Substitutions at the interface between a nanobody and YgiN

The target was the quinol monooxygenase YgiN from Solirubrobacter: MAYDPPVPESVLAITRIHGLAGRRDELRALMQATERAVAQEAGCRTYRFAAMLDDPDEYVHVQEWADEAAWVAHQRSTAFRDYQQALFDLLARPSDMEVHRGATRSRPEPSGLPDPRALD

The starting binder was a nanobody (VHH): QVQLVESGGGLVQAGGSLRLSCAASGRTSDIKIMGWFRQAPGKEREFVAAINLKFGTTYYADSVKGRFTISRDNAKNTVYLQMNSLKPEDTAVYYCAARDIGYPWVDDEDWYDYWGQGTQVTVSS

Computed backbone of the complex, before any changes:
């Protein structure tokens, strides 16, 4: 077997975010701008916000980074600090994050169906 | 910028109580979280307690839960650490710290941008 060097452990973080109902458009604009800014960062695999189906002011933020170093670099970036500073006054209550390290990542072969979430 | 000044440290017997204060000055409207860390001789600095200045949410290290209470007076830009049932293990330099983001990791010192000079707490047995 050709050797494959060990892959650094990826980081998956899931955050629940509770926005103020009266500032929904502002929060969503901030989230979209943040997605665009962060997508260009080294090691960023996923950085997406989604609103809950039954509460349009509750969001799940899913971020995946190639390794811990990429995630730490993101947390020290201007994009992260700008987002966190602007976010604070848009929250109805504190955010709640969980972090997963060392998870095995795989992508099963697609079934041939188009991804309905591949939108701009 | 922001300056933090701690007060209230001193010598106290085990089982006693002490209240620390931390007054913030400067651009205090930017501060989102204030907290306390401590460092015993020969040990790494460790998290003690923090408070979210918007929501009033409090956070405590497991070693101090039930004994220490963090509170705030936003009008005075001051946080307090009420320390009850003190133990010799609580002996340390206590540092006030503040940061201008509300998230993440309130217990991680790397996220705190402003630090006081520290106040000594000594608990005699």
């Amino acid at each position: 077997m050709a050797y494959d060097p060990p892959v650094p452990e990826s980081v998956l973080a899931i955050t629940r975010i509770h926005g103020l109902a009266g500032r929904r458009d502002e929060l969503r604009a901030l989230m979209q701008a943040t997605e665009r800014a962060v997508a260009q960062e080294a090691g960023c695999r996923t950085y997406r916000f989604a609103a809950m189906l039954d509460d349009p002011d509750e969001y799940v933020h899913v971020q995946e980074w190639a390794d811990e170093a990429a995630w730490v670099a993101h947390q020290r970036s201007t994009a992260f600090r700008d987002y966190q500073q602007a976010l604070f006054d848009l929250l109805a209550r504190p955010s709640d994050m969980e972090v997963h390290r060392g998870a095995t990542r795989s992508r099963p072969e697609p079934s041939g169906l188009p991804d309905p979430r591949a939108l701009d | 910028q922001v300056q933090l000044v701690e007060s209230g440290g001193g010598l106290v017997q085990a089982g006693g109580s002490l209240r620390l204060s931390c007054a913030a000055s400067g651009r205090t409207s930017d501060i989102k979280i204030m907290g306390w860390f401590r460092q015993a001789p020969g040990k790494e600095r460790e998290f003690v307690a923090a408070i979210n200045l918007k929501f009033g949410t409090t956070y405590y290290a497991d070693s101090v839960k039930g004994r220490f209470t963090i509170s705030r007076d936003n009008a005075k830009n001051t946080v307090y650490l009420q320390m009850n049932s003190l133990k010799p293990e609580d002996t340390a330099v206590y540092y006030c710290a503040a940061r201008d983001i509300g998230y993440p990791w309130v217990d991680d010192e790397d996220w705190y941008d402003y630090w006081g000079q520290g106040t000594q707490v000594t608990v005699s047995s």

The site on the target took in a helical stretch carrying Gln75, Arg76, Phe80, Arg81, Gln84, Gln85, Phe88 and Asp89, a loop from Leu91 to Ser95, and a strand carrying Met97 and Val99. It therefore mixed nonpolar patches with charges and hydrogen-bonding groups. Residues are numbered sequentially along each chain, without an antibody numbering scheme. All the structures and changes in binding described here came from computation on predicted interfaces, and none was measured.

The first mutant carried Phe55→Ile in the binder's CDR2, where the phenylalanine lay against the target loop at Leu91, Ala92, Arg93 and Pro94. It scored far below the starting design, which stayed the running best. No reliable binding arrangement was predicted, so there were no new contacts to inspect. A short, branched side chain probably could not cover the loop as a broad ring did.

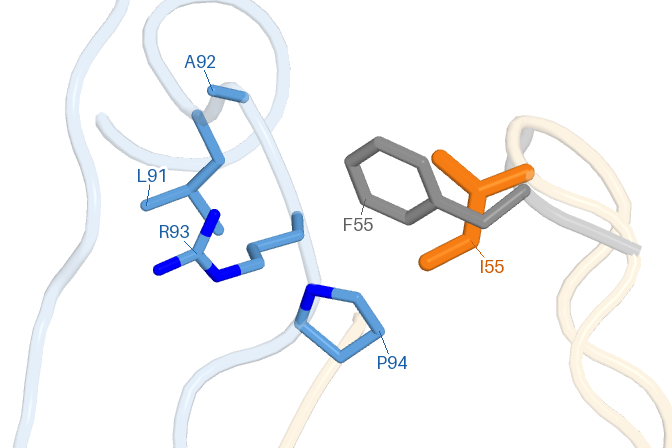
Phe55→Ile laid onto the earlier design's pose, with the old side chain gray, the new one orange, and target residues Leu91 to Pro94 blue. Each close-up shows one of several predicted models, with close polar atoms joined by dashes; some don't hold up in repeat predictions, and the text doesn't count them.

Next came Phe55→Tyr, which added a hydroxyl to the ring resting on that same loop. The calculation strongly disfavored it. The nanobody again could not be placed with confidence. Being aromatic was apparently not enough here, perhaps because a hydroxyl at the ring's tip needs both room and a hydrogen-bonding partner.

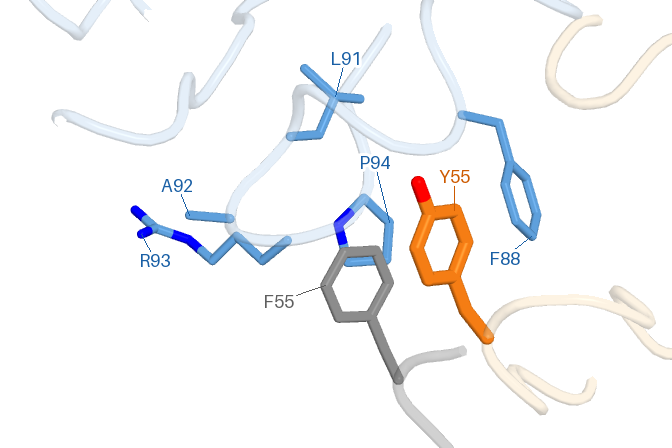
Phe55→Tyr beside target Phe88 and Leu91 to Pro94.

In CDR3, Pro104→Glu replaced a proline that touched target Phe80. This mutant scored about level with the running best and was not kept. The glutamate lay against target Ser95 and hydrogen-bonded to it, while binder Tyr103 gained contact with target Phe80 and a hydrogen bond to Gln75. Two other hydrogen bonds disappeared, from binder Lys54 to the target's Leu91 backbone and from binder Trp105 to target Gln75. The gains and losses plausibly cancelled.

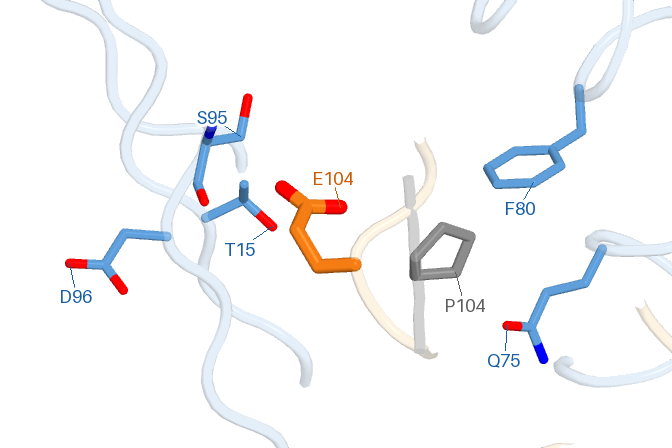
Pro104→Glu with target Gln75, Phe80 and Ser95.

Pro104→Leu exchanged the same proline, next to target Phe80, for a larger nonpolar residue. The substitution was computed to be unfavorable. Leucine reached both Phe80 and Met97 on the target, but binder Tyr103 stopped packing against Met97. Tyr103 also gained a hydrogen bond to target Gln84, and binder Trp105 met Phe80. These additions may have been outweighed by the disturbance to the neighboring tyrosine's fit.

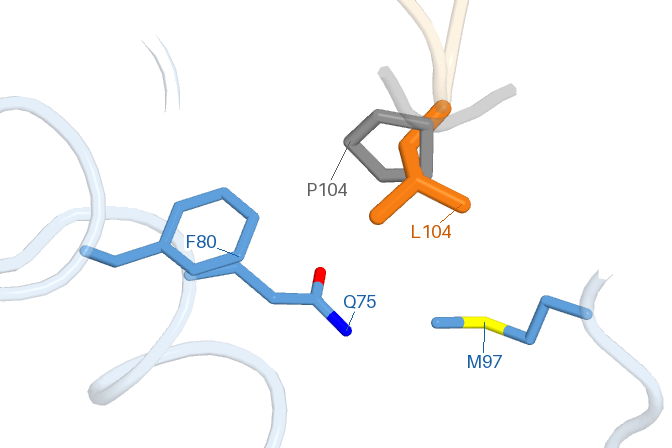
Pro104→Leu with target Gln75, Phe80 and Met97.

Back in CDR2, Thr57→Tyr enlarged a residue that only grazed target Pro94. It scored below the running best. The tyrosine did settle against Pro94, so the contacts did not explain the result.

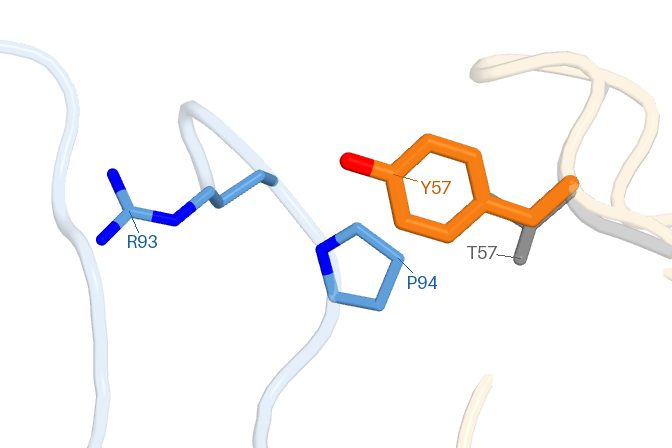
Thr57→Tyr near target Arg93 and Pro94.

Phe55→Val put a small branched side chain in place of the ring covering target Leu91 to Pro94. It was computed to be highly unfavorable, and the starting design remained the running best. No dependable complex emerged. As with isoleucine, the likely trouble was the loss of a wide, flat surface against the loop.

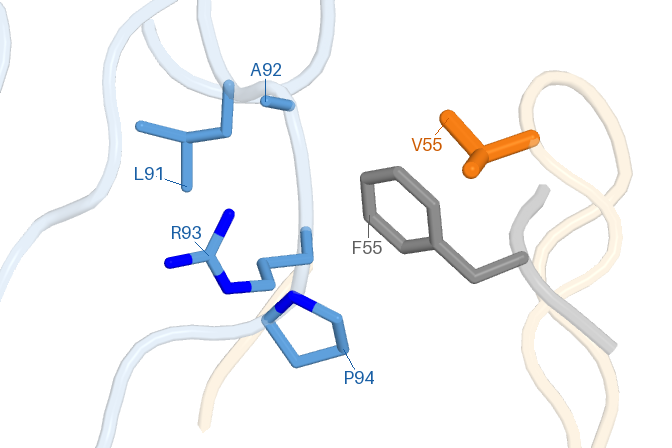
Phe55→Val beside target Leu91, Ala92, Arg93 and Pro94.

The next mutant combined Tyr103→Leu, Trp111→Gln and Asp113→Glu in CDR3. Tyr103 had touched target Thr15, Gln84, Ser95 and Met97 and hydrogen-bonded to the Met97 backbone. Trp111 had rested on target Gln75 and Phe80, and Asp113 had formed a salt bridge with target Arg81. The calculation disfavored the combination. Its placement on the target was uncertain. Removing two aromatic side chains may have cost too much packing, but no single substitution could be blamed.

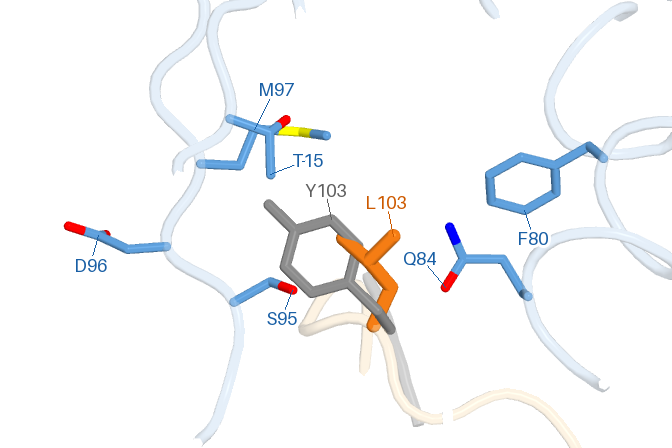
Tyr103→Leu with target Thr15, Gln84, Ser95 and Met97.

Phe55→Trp, Tyr59→Asp and Tyr103→Trp were then made together. Phe55 had covered the target loop, Tyr59 in CDR2 had no consistent contact, and Tyr103 had sat among target Thr15, Gln84, Ser95 and Met97. The mutant scored roughly the same as the running best and was set aside. Trp55 kept the loop contacts and added target Phe88, while Asp59 found no steady partner. Trp103 touched target Phe80, Gln84 and Met97, without the backbone hydrogen bond. Large rings seemed to be tolerated at both positions, although a gain at one could have hidden a loss at the other.

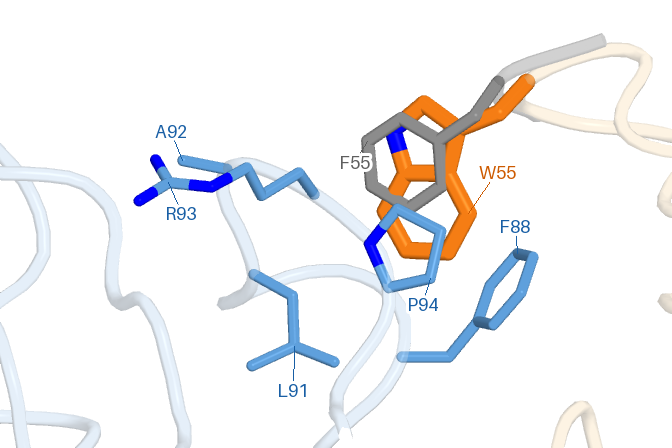
Phe55→Trp with target Phe88 and Leu91 to Pro94.

Tyr103→Phe removed just the hydroxyl from the CDR3 ring that lay among target Thr15, Gln84, Ser95 and Met97. It was favored by the calculation and became the running best. Phenylalanine kept those packing partners and added target Asp96, though the hydrogen bond to the Met97 backbone was gone. In this setting, that bond may not have repaid the cost of taking a polar group out of water.

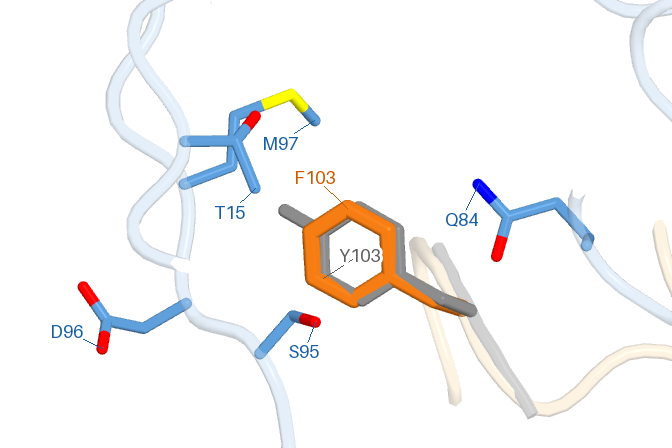
Tyr103→Phe among target Thr15, Gln84, Ser95, Asp96 and Met97.

On that background came Lys32→Phe in CDR1, with Asp100→Gln and Phe103→Tyr in CDR3. Lys32 had leaned on target Phe88, Asp100 had made a salt bridge with target Arg81 and a hydrogen bond to Gln85, and Phe103 had the contacts just described. This mutant scored far below the running best. It yielded no trustworthy pose. Restoring the tyrosine undid the previous gain, but the starting design had docked with that residue, so one or both of the other substitutions probably contributed.

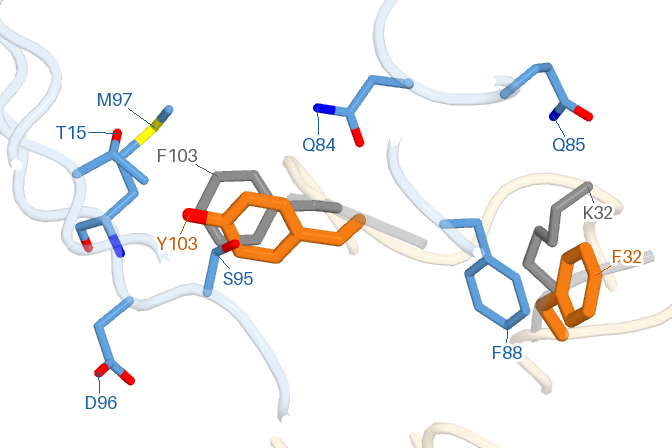
Phe103→Tyr and Lys32→Phe with target residues including Gln84, Phe88 and Met97.

Another mutant of the Phe103 design combined Asn52→Asp in CDR2 with Asp100→Tyr and Trp111→Tyr in CDR3. On the target, Asn52 had touched Phe88, Asp100 had engaged Arg81 and Gln85, and Trp111 had lain against Gln75 and Phe80. The set was computed to be favorable, and all three substitutions were carried forward.

Asp52 stayed on target Phe88, and Tyr100 rested against target Gln85, giving up the salt bridge and hydrogen bond. Tyr111 kept target Phe80 while hydrogen-bonding to Arg76 and the Gln75 backbone. Target Asp89 gained a salt bridge with binder Lys32 and a backbone hydrogen bond from binder Lys54, and binder Ile101 reached target Gln85. Meanwhile, binder Phe103 left target Thr15, Gln84 and Ser95. The new polar contacts may have driven the gain, but the credit could not be divided among the substitutions.

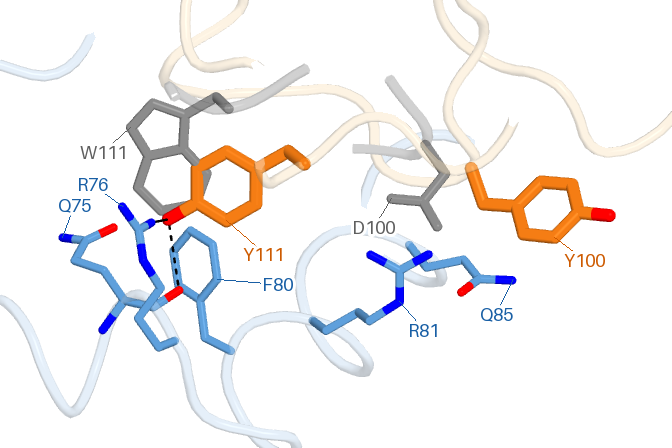
Trp111→Tyr and Asp100→Tyr with target Gln75, Arg76, Phe80, Arg81 and Gln85.

Phe103→Tyr was then made alone in this running best, where the ring now lay against target Phe88, Leu91 and Pro94. The mutant scored above its parent and replaced it. Tyrosine kept the same partners with no new hydrogen bond, and binder Trp105 lost contact with target Met97, so the contacts offered no clear explanation. Possibly the hydroxyl could stay better solvated in the ring's new location. The preference between these two residues had reversed once their surroundings changed.

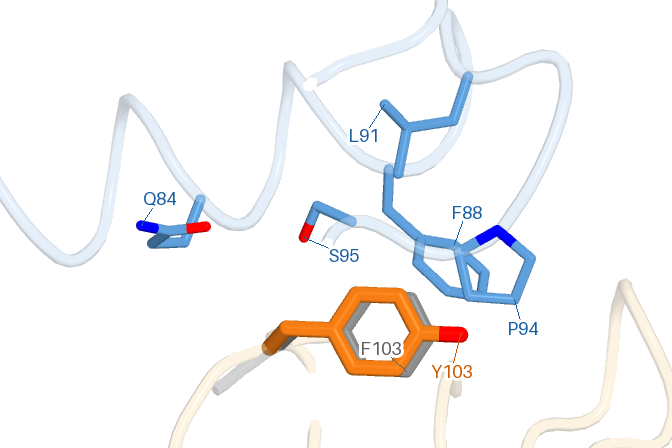
Phe103→Tyr with target Phe88, Leu91 and Pro94.

Tyr103→Asp put a short, charged side chain where the ring met target Phe88, Leu91 and Pro94. It was heavily disfavored by the calculation. The prediction settled on no convincing complex. A carboxylate is costly to bury and offers little nonpolar surface, which likely made it a poor match for this patch.

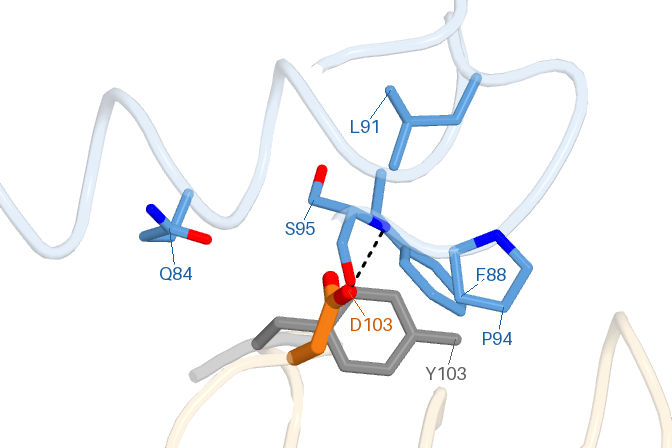
Tyr103→Asp with target Phe88, Leu91 and Pro94.

Lys32→Phe was also tried by itself, replacing the CDR1 lysine that rested on target Phe88. It scored far below the running best. The new ring still touched Phe88, but the nanobody shifted. Binder Asp52 lost Phe88, and binder Lys54 lost its hydrogen bond to the target's Asp89 backbone. Binder Ile101 traded target Arg81 for Phe80, while binder Tyr100 met Arg81. The bulky ring probably crowded the residues already gathered around Phe88, and losing a positive charge near Asp89 may also have mattered.

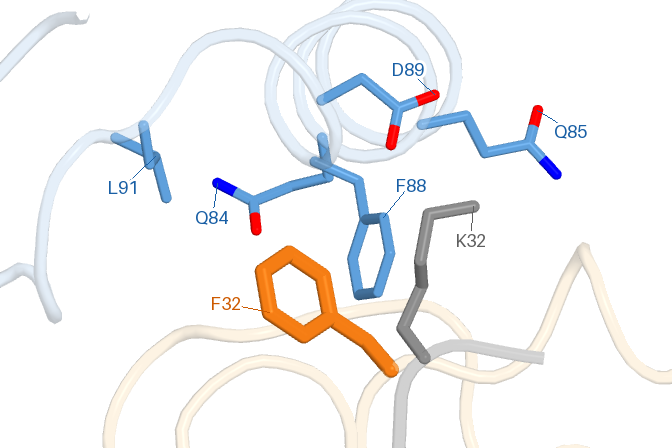
Lys32→Phe with target Gln85, Phe88 and Asp89.

Gly102→Thr added a side chain to a CDR3 position that only brushed target Gln84 and Phe88. It was computed to be very unfavorable and was not kept. No binding geometry could be assigned reliably. There may have been no room for threonine, or the loop may have needed backbone angles that glycine adopts more easily.

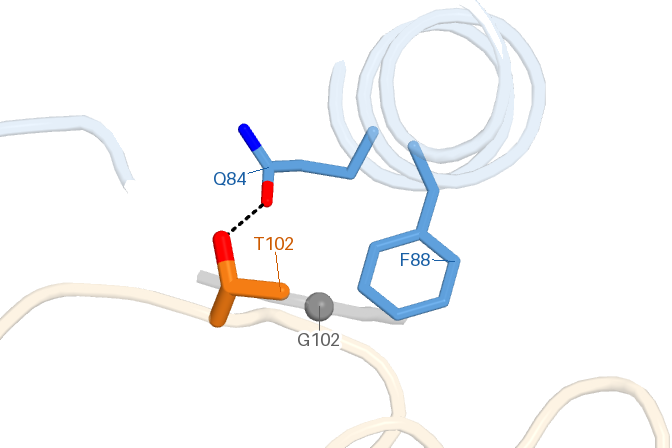
Gly102→Thr near target Gln84 and Phe88.

The best design overall carried Asn52→Asp, Asp100→Tyr and Trp111→Tyr, with position 103 back at its original tyrosine. It scored far above the starting design, and confidence in its predicted interface was moderate. Its sequence was: QVQLVESGGGLVQAGGSLRLSCAASGRTSDIKIMGWFRQAPGKEREFVAAIDLKFGTTYYADSVKGRFTISRDNAKNTVYLQMNSLKPEDTAVYYCAARYIGYPWVDDEDYYDYWGQGTQVTVSS

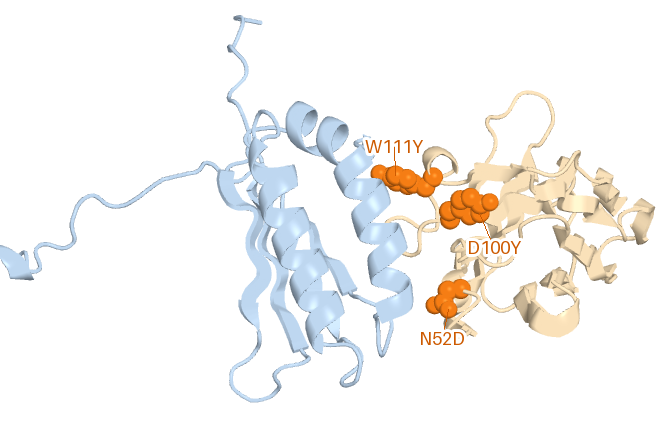
The whole final complex, with the target pale blue, the binder pale orange, and side chains that differ from the start as orange spheres.

For this target, the predictions favored a binder that covered Phe88 and the Leu91 to Pro94 loop with aromatic rings. Binder position 55 was best left as phenylalanine, with tryptophan tolerated in one combination. Position 103 suited phenylalanine when it lay by target Met97, and tyrosine when it lay by Phe88, Leu91 and Pro94. Binder Lys32, Asp52 and Lys54 also surrounded Phe88, with Lys54 hydrogen-bonding to the target backbone.

Across the rest of the site, the favored design set binder Ile101 against target Arg81, Gln84 and Gln85, and binder Pro104 against Phe80, Gln84 and Met97. Binder Trp105 and Tyr111 supplied rings that could both pack and hydrogen-bond around target Gln75. Acidic side chains met the target's arginines, with binder Asp108 and Asp110 at Arg76 and binder Asp113 at Arg81.

On the binder, the predictions argued against isoleucine, valine or tyrosine at 55, aspartate at 103, phenylalanine at 32 and threonine in place of Gly102. Less strongly, they disfavored tyrosine at 57 and leucine at 104, even though both added contact with the target.